The target is the resolvase N-terminal domain protein from Lysobacter.

Target sequence: MDPFIIPPTDPREPLRIAMYCQTLWADTDFIGYQKTVITDTLRRCADVPPVLSTYIDNGYCANTQIRPDFQRLLLDVAARKIDVIAVCDWGRLATTDADMGQLLRFFYQHDTLVIECKTTPARLVLLAA

Starting minibinder sequence: MTNEEKMEALLAQIPKKSGQRLLRRAFYLLIEAVPPSKPAERKEAAENTVETVEKNLEELKKM

Modelled complex:
Amino acid sequence: MDPFIIPPTDPREPLRIAMYCQTLWADTDFIGYQKTVITDTLRRCADVPPVLSTYIDNGYCANTQIRPDFQRLLLDVAARKIDVIAVCDWGRLATTDADMGQLLRFFYQHDTLVIECKTTPARLVLLAA
Amino acid sequence: MTNEEKMEALLAQIPKKSGQRLLRRAFYLLIEAVPPSKPAERKEAAENTVETVEKNLEELKKM
């Protein structure tokens, strides 16, 4: 690989997908629900199955810096280890549109996309107009 | 134009090739997440993604 060229995403390599689950109050049933929604969405991707990594903040407010697995996720995004972040809904990541916009700009800068899986069909979340 | 053709036209406007390839992969990921027995929902997934990328590109052009 030429060190002066950013490596392309090879379409035959597995997507590296981070499943992020979060609850405000400790609630293992709600974490389980979020996992099920995300994994049901992703299990149909049979041709090249994604590599799934799991990040869980059970009982942490999404508007605080004190989310240990969210912090680990941000470090992994900055290290370019993640292609897609899958959440049940984008409210797991941020509590305001402004905070979500800031996160999406950060993810875009590191070639990382967000999908939300609660909708039918699942949807891409980009920095919206 | 098909949704696939619309997506390729939109991706061509993205300056970074890595971004084009990642968005292309996300487009097909979202379509493939829908069972083939639900063709209307597959079409909706494709249409939603085209619309999302289109709106995102229009906003980036204003910056």

All structures and outcomes described here are model predictions, and none was tested in an experiment.

The first step was Leu29Ile/Val34Lys, and with it predicted binding weakened sharply. In the binder's second helix, Leu29 had rested against the target's Leu15 and Cys45, whereas isoleucine reached only Leu15. In the following loop, Val34 had grazed the target's Arg44 and Pro121, and lysine lay against Thr41 instead. The binder's Asn48 also lost its hydrogen bond to the target's Arg123. This step could not separate the two substitutions, and the starting design remained the template.

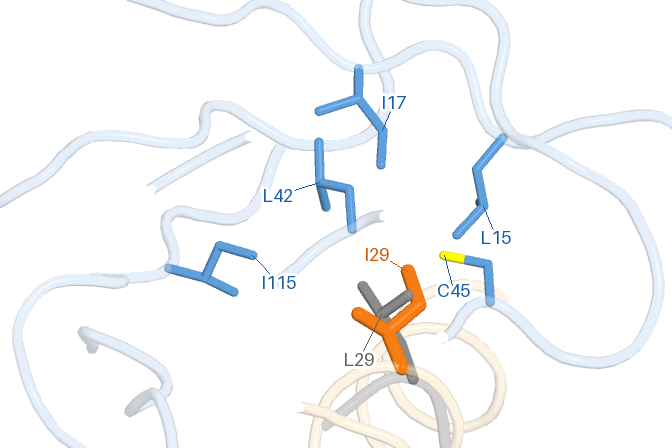
Leu29Ile near the target's Leu15, Ile17 and Cys45, with the old side chain in gray, the new one in orange and target residues in blue. These views use one predicted model apiece and draw its polar contacts as dashes; a bond that most other predictions lack is treated as absent in the text.

Due to Val53Gln, the modelled interaction was severely undermined. Val53, in the binder's third helix, had only brushed the target's Leu124 and Leu126, and glutamine found no stable partner. The whole binder shifted, losing its contacts with the target's Leu15, Thr41 and Arg44. The nonpolar valine may have helped hold the binder's own helices in place. The template kept it.

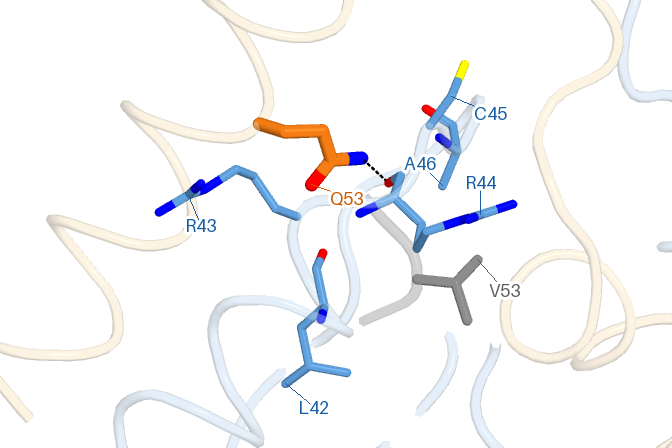
Val53Gln, with the earlier binder overlaid on the new pose and target residues Leu42 to Ala46 drawn.

For predicted binding, Glu44Val was inconsequential, and it was not adopted. Both side chains leaned from the third helix onto the target's Pro121, suggesting that this contact needed only a few carbon atoms and no charge. The hydrogen bond from the binder's Asn48 to the target's Arg123 disappeared at no evident cost.

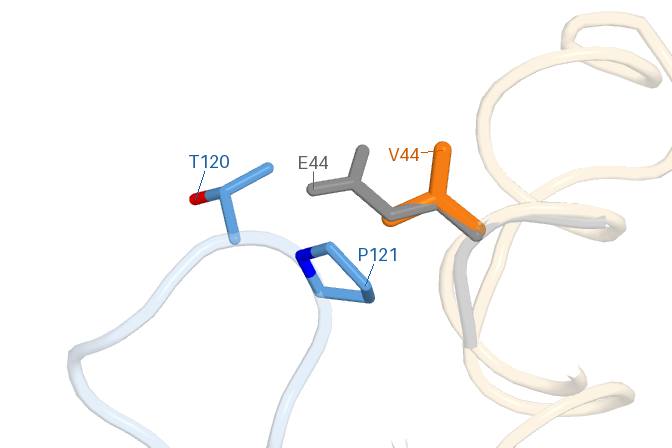
Glu44Val beside the target's Thr120 and Pro121.

The computed verdict on Asn48Asp was that binding worsened. Asparagine, in the third helix, had lain against the target's Arg123 and hydrogen-bonded to it. Aspartate might have formed a salt bridge, yet it made only glancing contact with that arginine and Pro121. Since the hydrogen bond had just proved dispensable, the loss of close packing or the cost of stripping water from a charged group seemed likelier causes. Asn48 stayed.

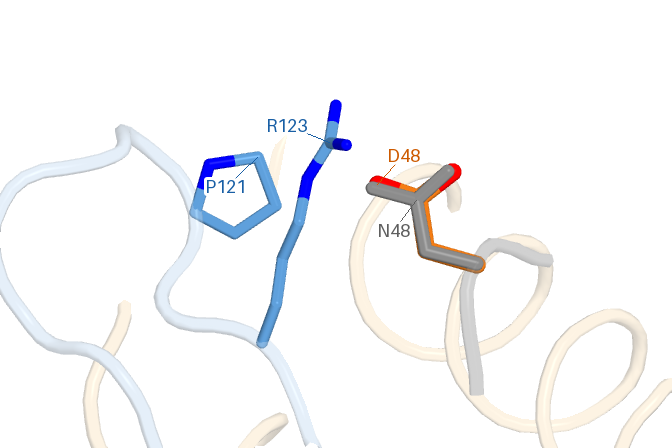
Asn48Asp beside the target's Pro121 and Arg123.

With Glu32Asp/Glu59Ala, predicted binding improved, and this design became the template. Position 32, in the second helix, remained peripheral, skimming the target's Arg44 and now also Ala46. In the third helix, Ala59 met the target's Ala128 and Ala129 just as glutamate had. The contacts did not explain the gain. Removing a negative charge beside the target's nonpolar C-terminal end may have helped, but neither substitution was tried alone.

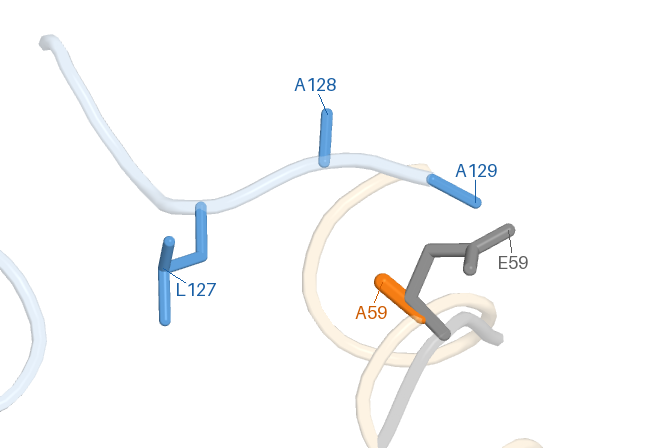
Glu59Ala beside the target's Leu127, Ala128 and Ala129.

Due to Val53Gln/Asn56Ser, the predicted interaction was greatly weakened, and the pair was discarded. The binder's Asn56 had rested on the target's Leu126 and hydrogen-bonded to the backbone of Leu127, while the shorter serine held neither. Gln53 now reached Leu126, but the binder again moved, pulling away from the target's Thr41 and Arg44. Val53Gln had done similar damage alone, so the cost of the serine remained unknown.

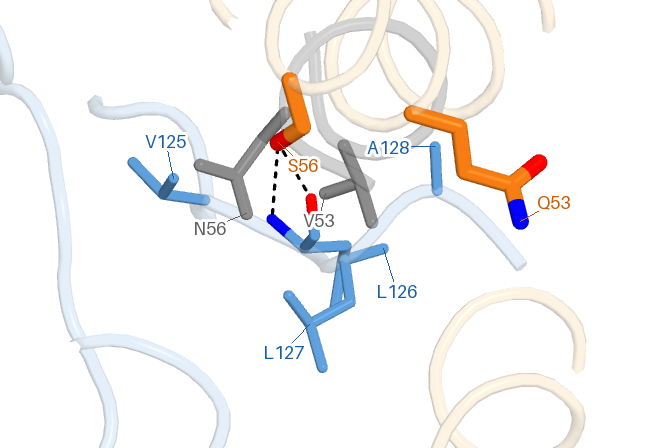
Val53Gln/Asn56Ser near target residues Val125 to Ala128, with the earlier binder overlaid on the new pose.

Met63Asn made no real difference to expected binding. At the binder's C-terminus, methionine had scarcely reached the target's Arg105, and asparagine made no lasting contact. In this template there was apparently little to lose there, and methionine was retained.

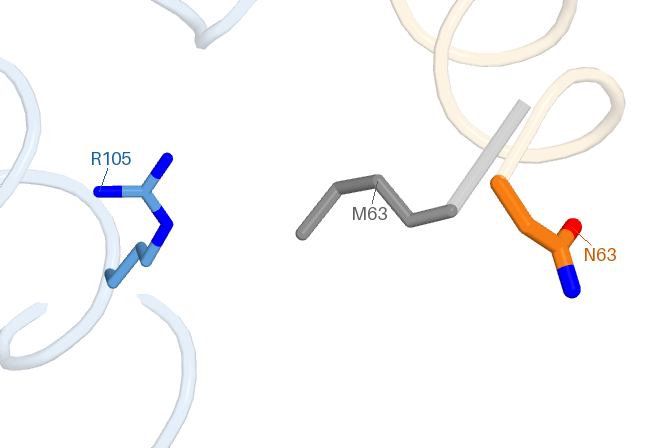
Met63Asn near the target's Arg105.

The verdict on Ala26Tyr was weaker predicted binding. Alanine, in the second helix, had only just touched the target's Leu113. Tyrosine spread across the strand residues Val84, Leu113 and Ile115, reached Leu124, and hydrogen-bonded to the backbone of Asp83 and Leu113. Elsewhere, however, the binder's Lys16 lost its salt bridge to the target's Asp111, Arg25 its hydrogen bond to the Glu13 backbone, and Ala33 its contact with Thr41. The ring probably made room for itself by disturbing the fit around it. The template was unchanged.

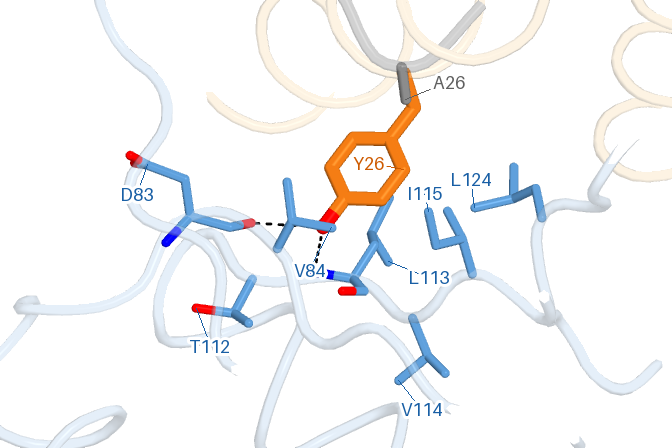
Ala26Tyr among the target's Asp83, Val84, Leu113, Ile115 and Leu124.

With Thr52Pro, computed binding held steady. Proline sat against the target's Leu124 and Leu126 as threonine had, suggesting that this third-helix position needed compact packing more than a hydroxyl. The binder's Ala59 left the end of the target chain, while Lys16 and Ser18 gained hydrogen bonds around the target's Tyr108 to Asp111. Proline usually strains a helix, so this tolerance deserved caution, and it was not carried forward.

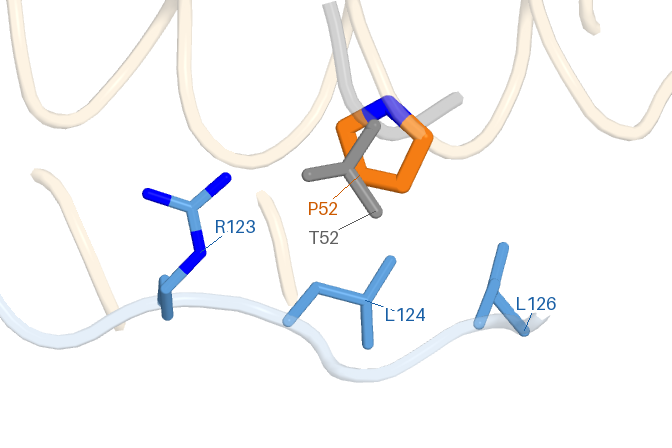
Thr52Pro beside the target's Arg123, Leu124 and Leu126.

Leu29Ile on its own left the modelled interaction undisturbed and was not adopted. This time the binder's isoleucine kept both of leucine's target partners, Leu15 and Cys45, so either branched hydrophobic side chain seemed to suit the patch. That pointed to Val34Lys, or to the combination, as the source of the loss in the first step, although the template had since changed.

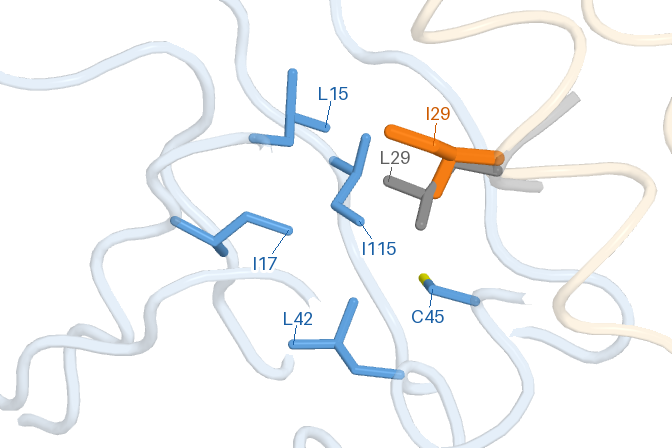
Leu29Ile near the target's Leu15, Ile17, Leu42 and Cys45.

For predicted binding, Glu41Leu was beneficial, and it joined the template. Early in the third helix, glutamate had lain against the target's Pro121, while leucine settled on Thr120. An uncharged, hydrophobic side chain plausibly suited this threonine-proline loop better. The binder's Lys16, Ser18 and Leu22 gained contacts with the target's Tyr108, Asp111 and Thr112, respectively, but these had also appeared with Leu29Ile without benefit. The gain came even though the binder's Asn56 lost its hydrogen bond to the target's Leu127 backbone.

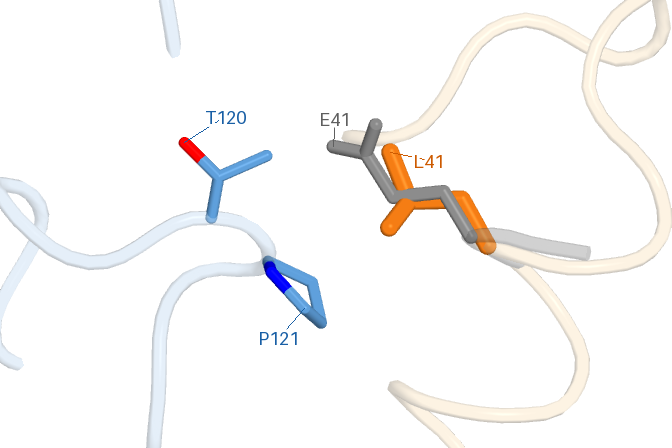
Glu41Leu beside the target's Thr120 and Pro121.

For Ala45Leu/Leu60Arg, the computed verdict was much poorer binding. Both third-helix positions kept their target partners, Pro121 for residue 45 and Tyr108 for residue 60. However, the binder's Leu41 came off the target's Thr120, and Lys16 and Ser18 lost their contacts with Tyr108 and Asp111. Extra bulk at 45 may have pushed the target's loop away, or arginine may have fitted poorly where leucine had been. Neither could be singled out, and both were dropped.

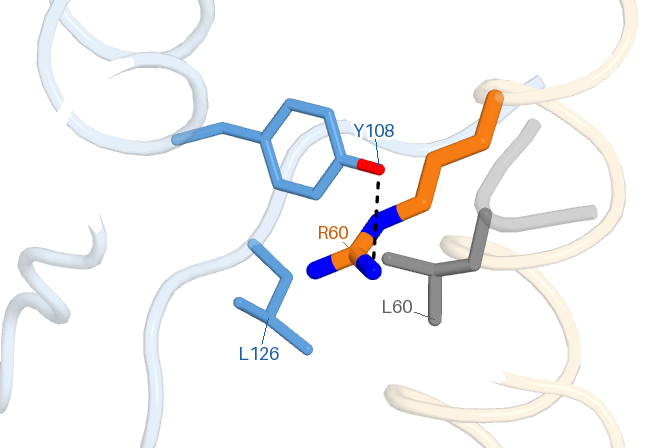
Leu60Arg near the target's Tyr108 and Leu126.

With Lys16Met/Pro35Asp, expected binding stayed about level. In the loop before the binder's second helix, methionine kept lysine's contact with the target's Tyr108, giving up both a salt bridge to Asp111 and an unfavorable approach to Arg80. In the loop after that helix, Asp35 kept proline's contact with the target's Arg44 and added a salt bridge. The changes may have cancelled, or each may have mattered little. The template stood.

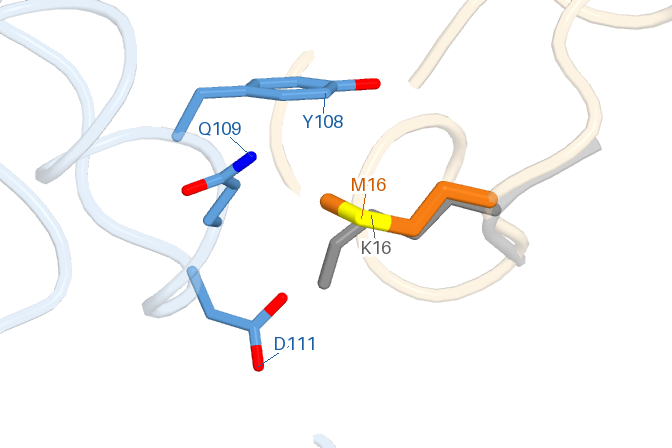
Lys16Met near the target's Tyr108, Gln109 and Asp111.

Due to Leu22Tyr/Ala26Tyr, the predicted interaction was badly undermined. Leu22, in the second helix, had covered the target's Asp83, Asp111, Thr112 and Leu113. Tyrosine hydrogen-bonded to Asp83 but let go of Thr112 and Leu113. The binder's Tyr26 again reached the target's strands, while Leu29 lost the target's Ile17. Two rings a helical turn apart probably crowded this surface. The loss exceeded that from Ala26Tyr alone, though on a different template, and the pair was rejected.

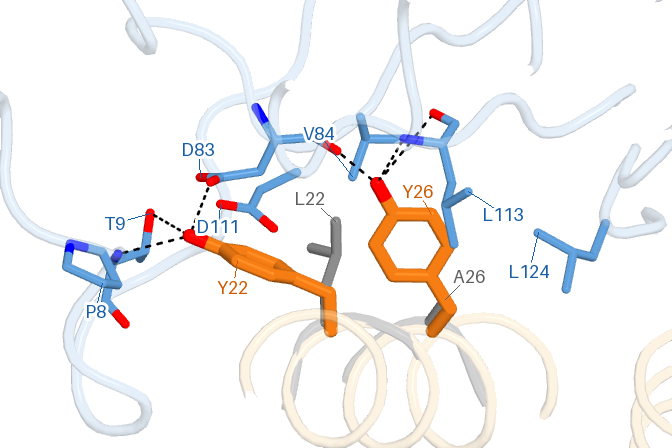
Leu22Tyr/Ala26Tyr among the target's Asp83, Val84, Asp111, Leu113 and Leu124.

Thr49Ile/Ala59Phe had little effect on modelled binding and was not kept. In the third helix, position 49 remained at the fringe of the target's Leu124. Ala59 had no consistent partner in this template, and phenylalanine reached the target's Arg105 and Leu127, while the binder's Asn48 stopped packing against the target's Arg123. This edge of the interface evidently had room for a ring, but the added hydrophobic surface brought no net gain.

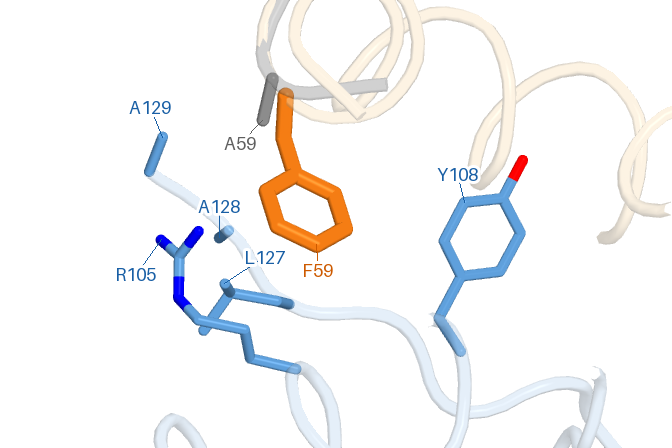
Ala59Phe near the target's Arg105, Tyr108 and Leu127.

The verdict on Ile14Val/Leu30Phe was a steep fall in predicted binding, so the template was retained. The binder's loop position 14 only grazed the target's Tyr108 with either side chain. In the second helix, Phe30 met the same target residues as leucine: Ile115, Ala122, Arg123 and Leu124. The binder's Leu29 lost the target's Ile17, and Lys16 lost Tyr108. A ring too large for a snug site was a plausible cause, but the valine could not be ruled out.

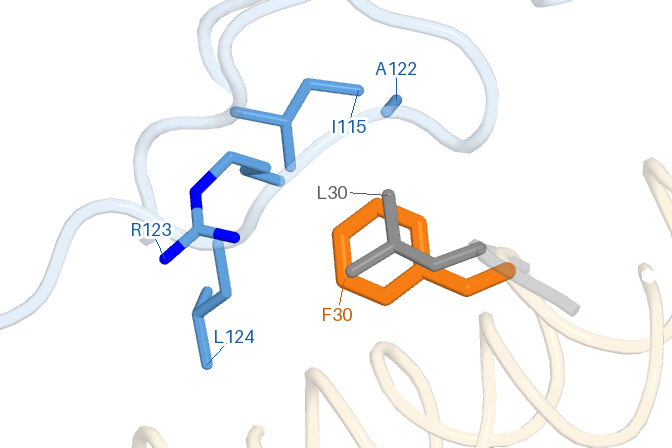
Leu30Phe among the target's Ile115, Ala122, Arg123 and Leu124.

The best design overall carried Glu32Asp/Glu41Leu/Glu59Ala. Its predicted binding was far better than that of the starting design, and its interface was modelled with confidence.

Final sequence: MTNEEKMEALLAQIPKKSGQRLLRRAFYLLIDAVPPSKPALRKEAAENTVETVEKNLEALKKM

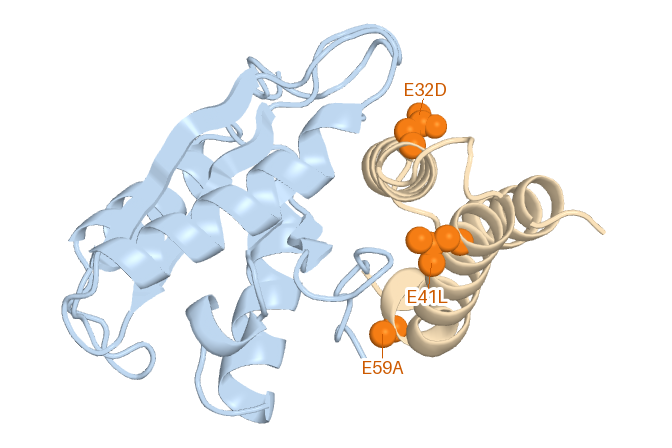
The final complex, with the target in pale blue, the binder in pale orange and side chains that differ from the start as orange spheres.

The predictions favored a binder whose second helix laid medium-sized aliphatic side chains on the target: Leu22 and Leu23 on Leu113, Leu30 between Ile115 and Leu124, and leucine or isoleucine at 29 on Leu15 and Cys45, with a small alanine at 26. Around this core, the binder's Arg25 hydrogen-bonded to the target's backbone at Pro11 and Glu13, and Lys16 and Ser18 engaged the target's Asp111.

The third helix followed the target's C-terminal stretch. Here the predictions favored leucine over glutamate at binder position 41, against the target's Thr120, and asparagine over aspartate at 48, against Arg123. The best design also kept compact Ala45 and Thr52 on the target's Pro121 and Leu124, Asn56 along the target's tail, and Leu60 and Met63 on its Tyr108. Binder positions 44, 52 and 63 each tolerated a very different side chain, and alanine at 59 was favored in company with aspartate at 32.

The predictions argued most directly against tyrosine at 26, aspartate at 48 and glutamine in place of Val53. Aromatic rings at 22 or 30, lysine at 34, leucine at 45, serine at 56 and arginine at 60 were suspect, though each was seen only in a pair. Overall, the models favored preserving the close fit of both helices over adding bulk to gain contacts.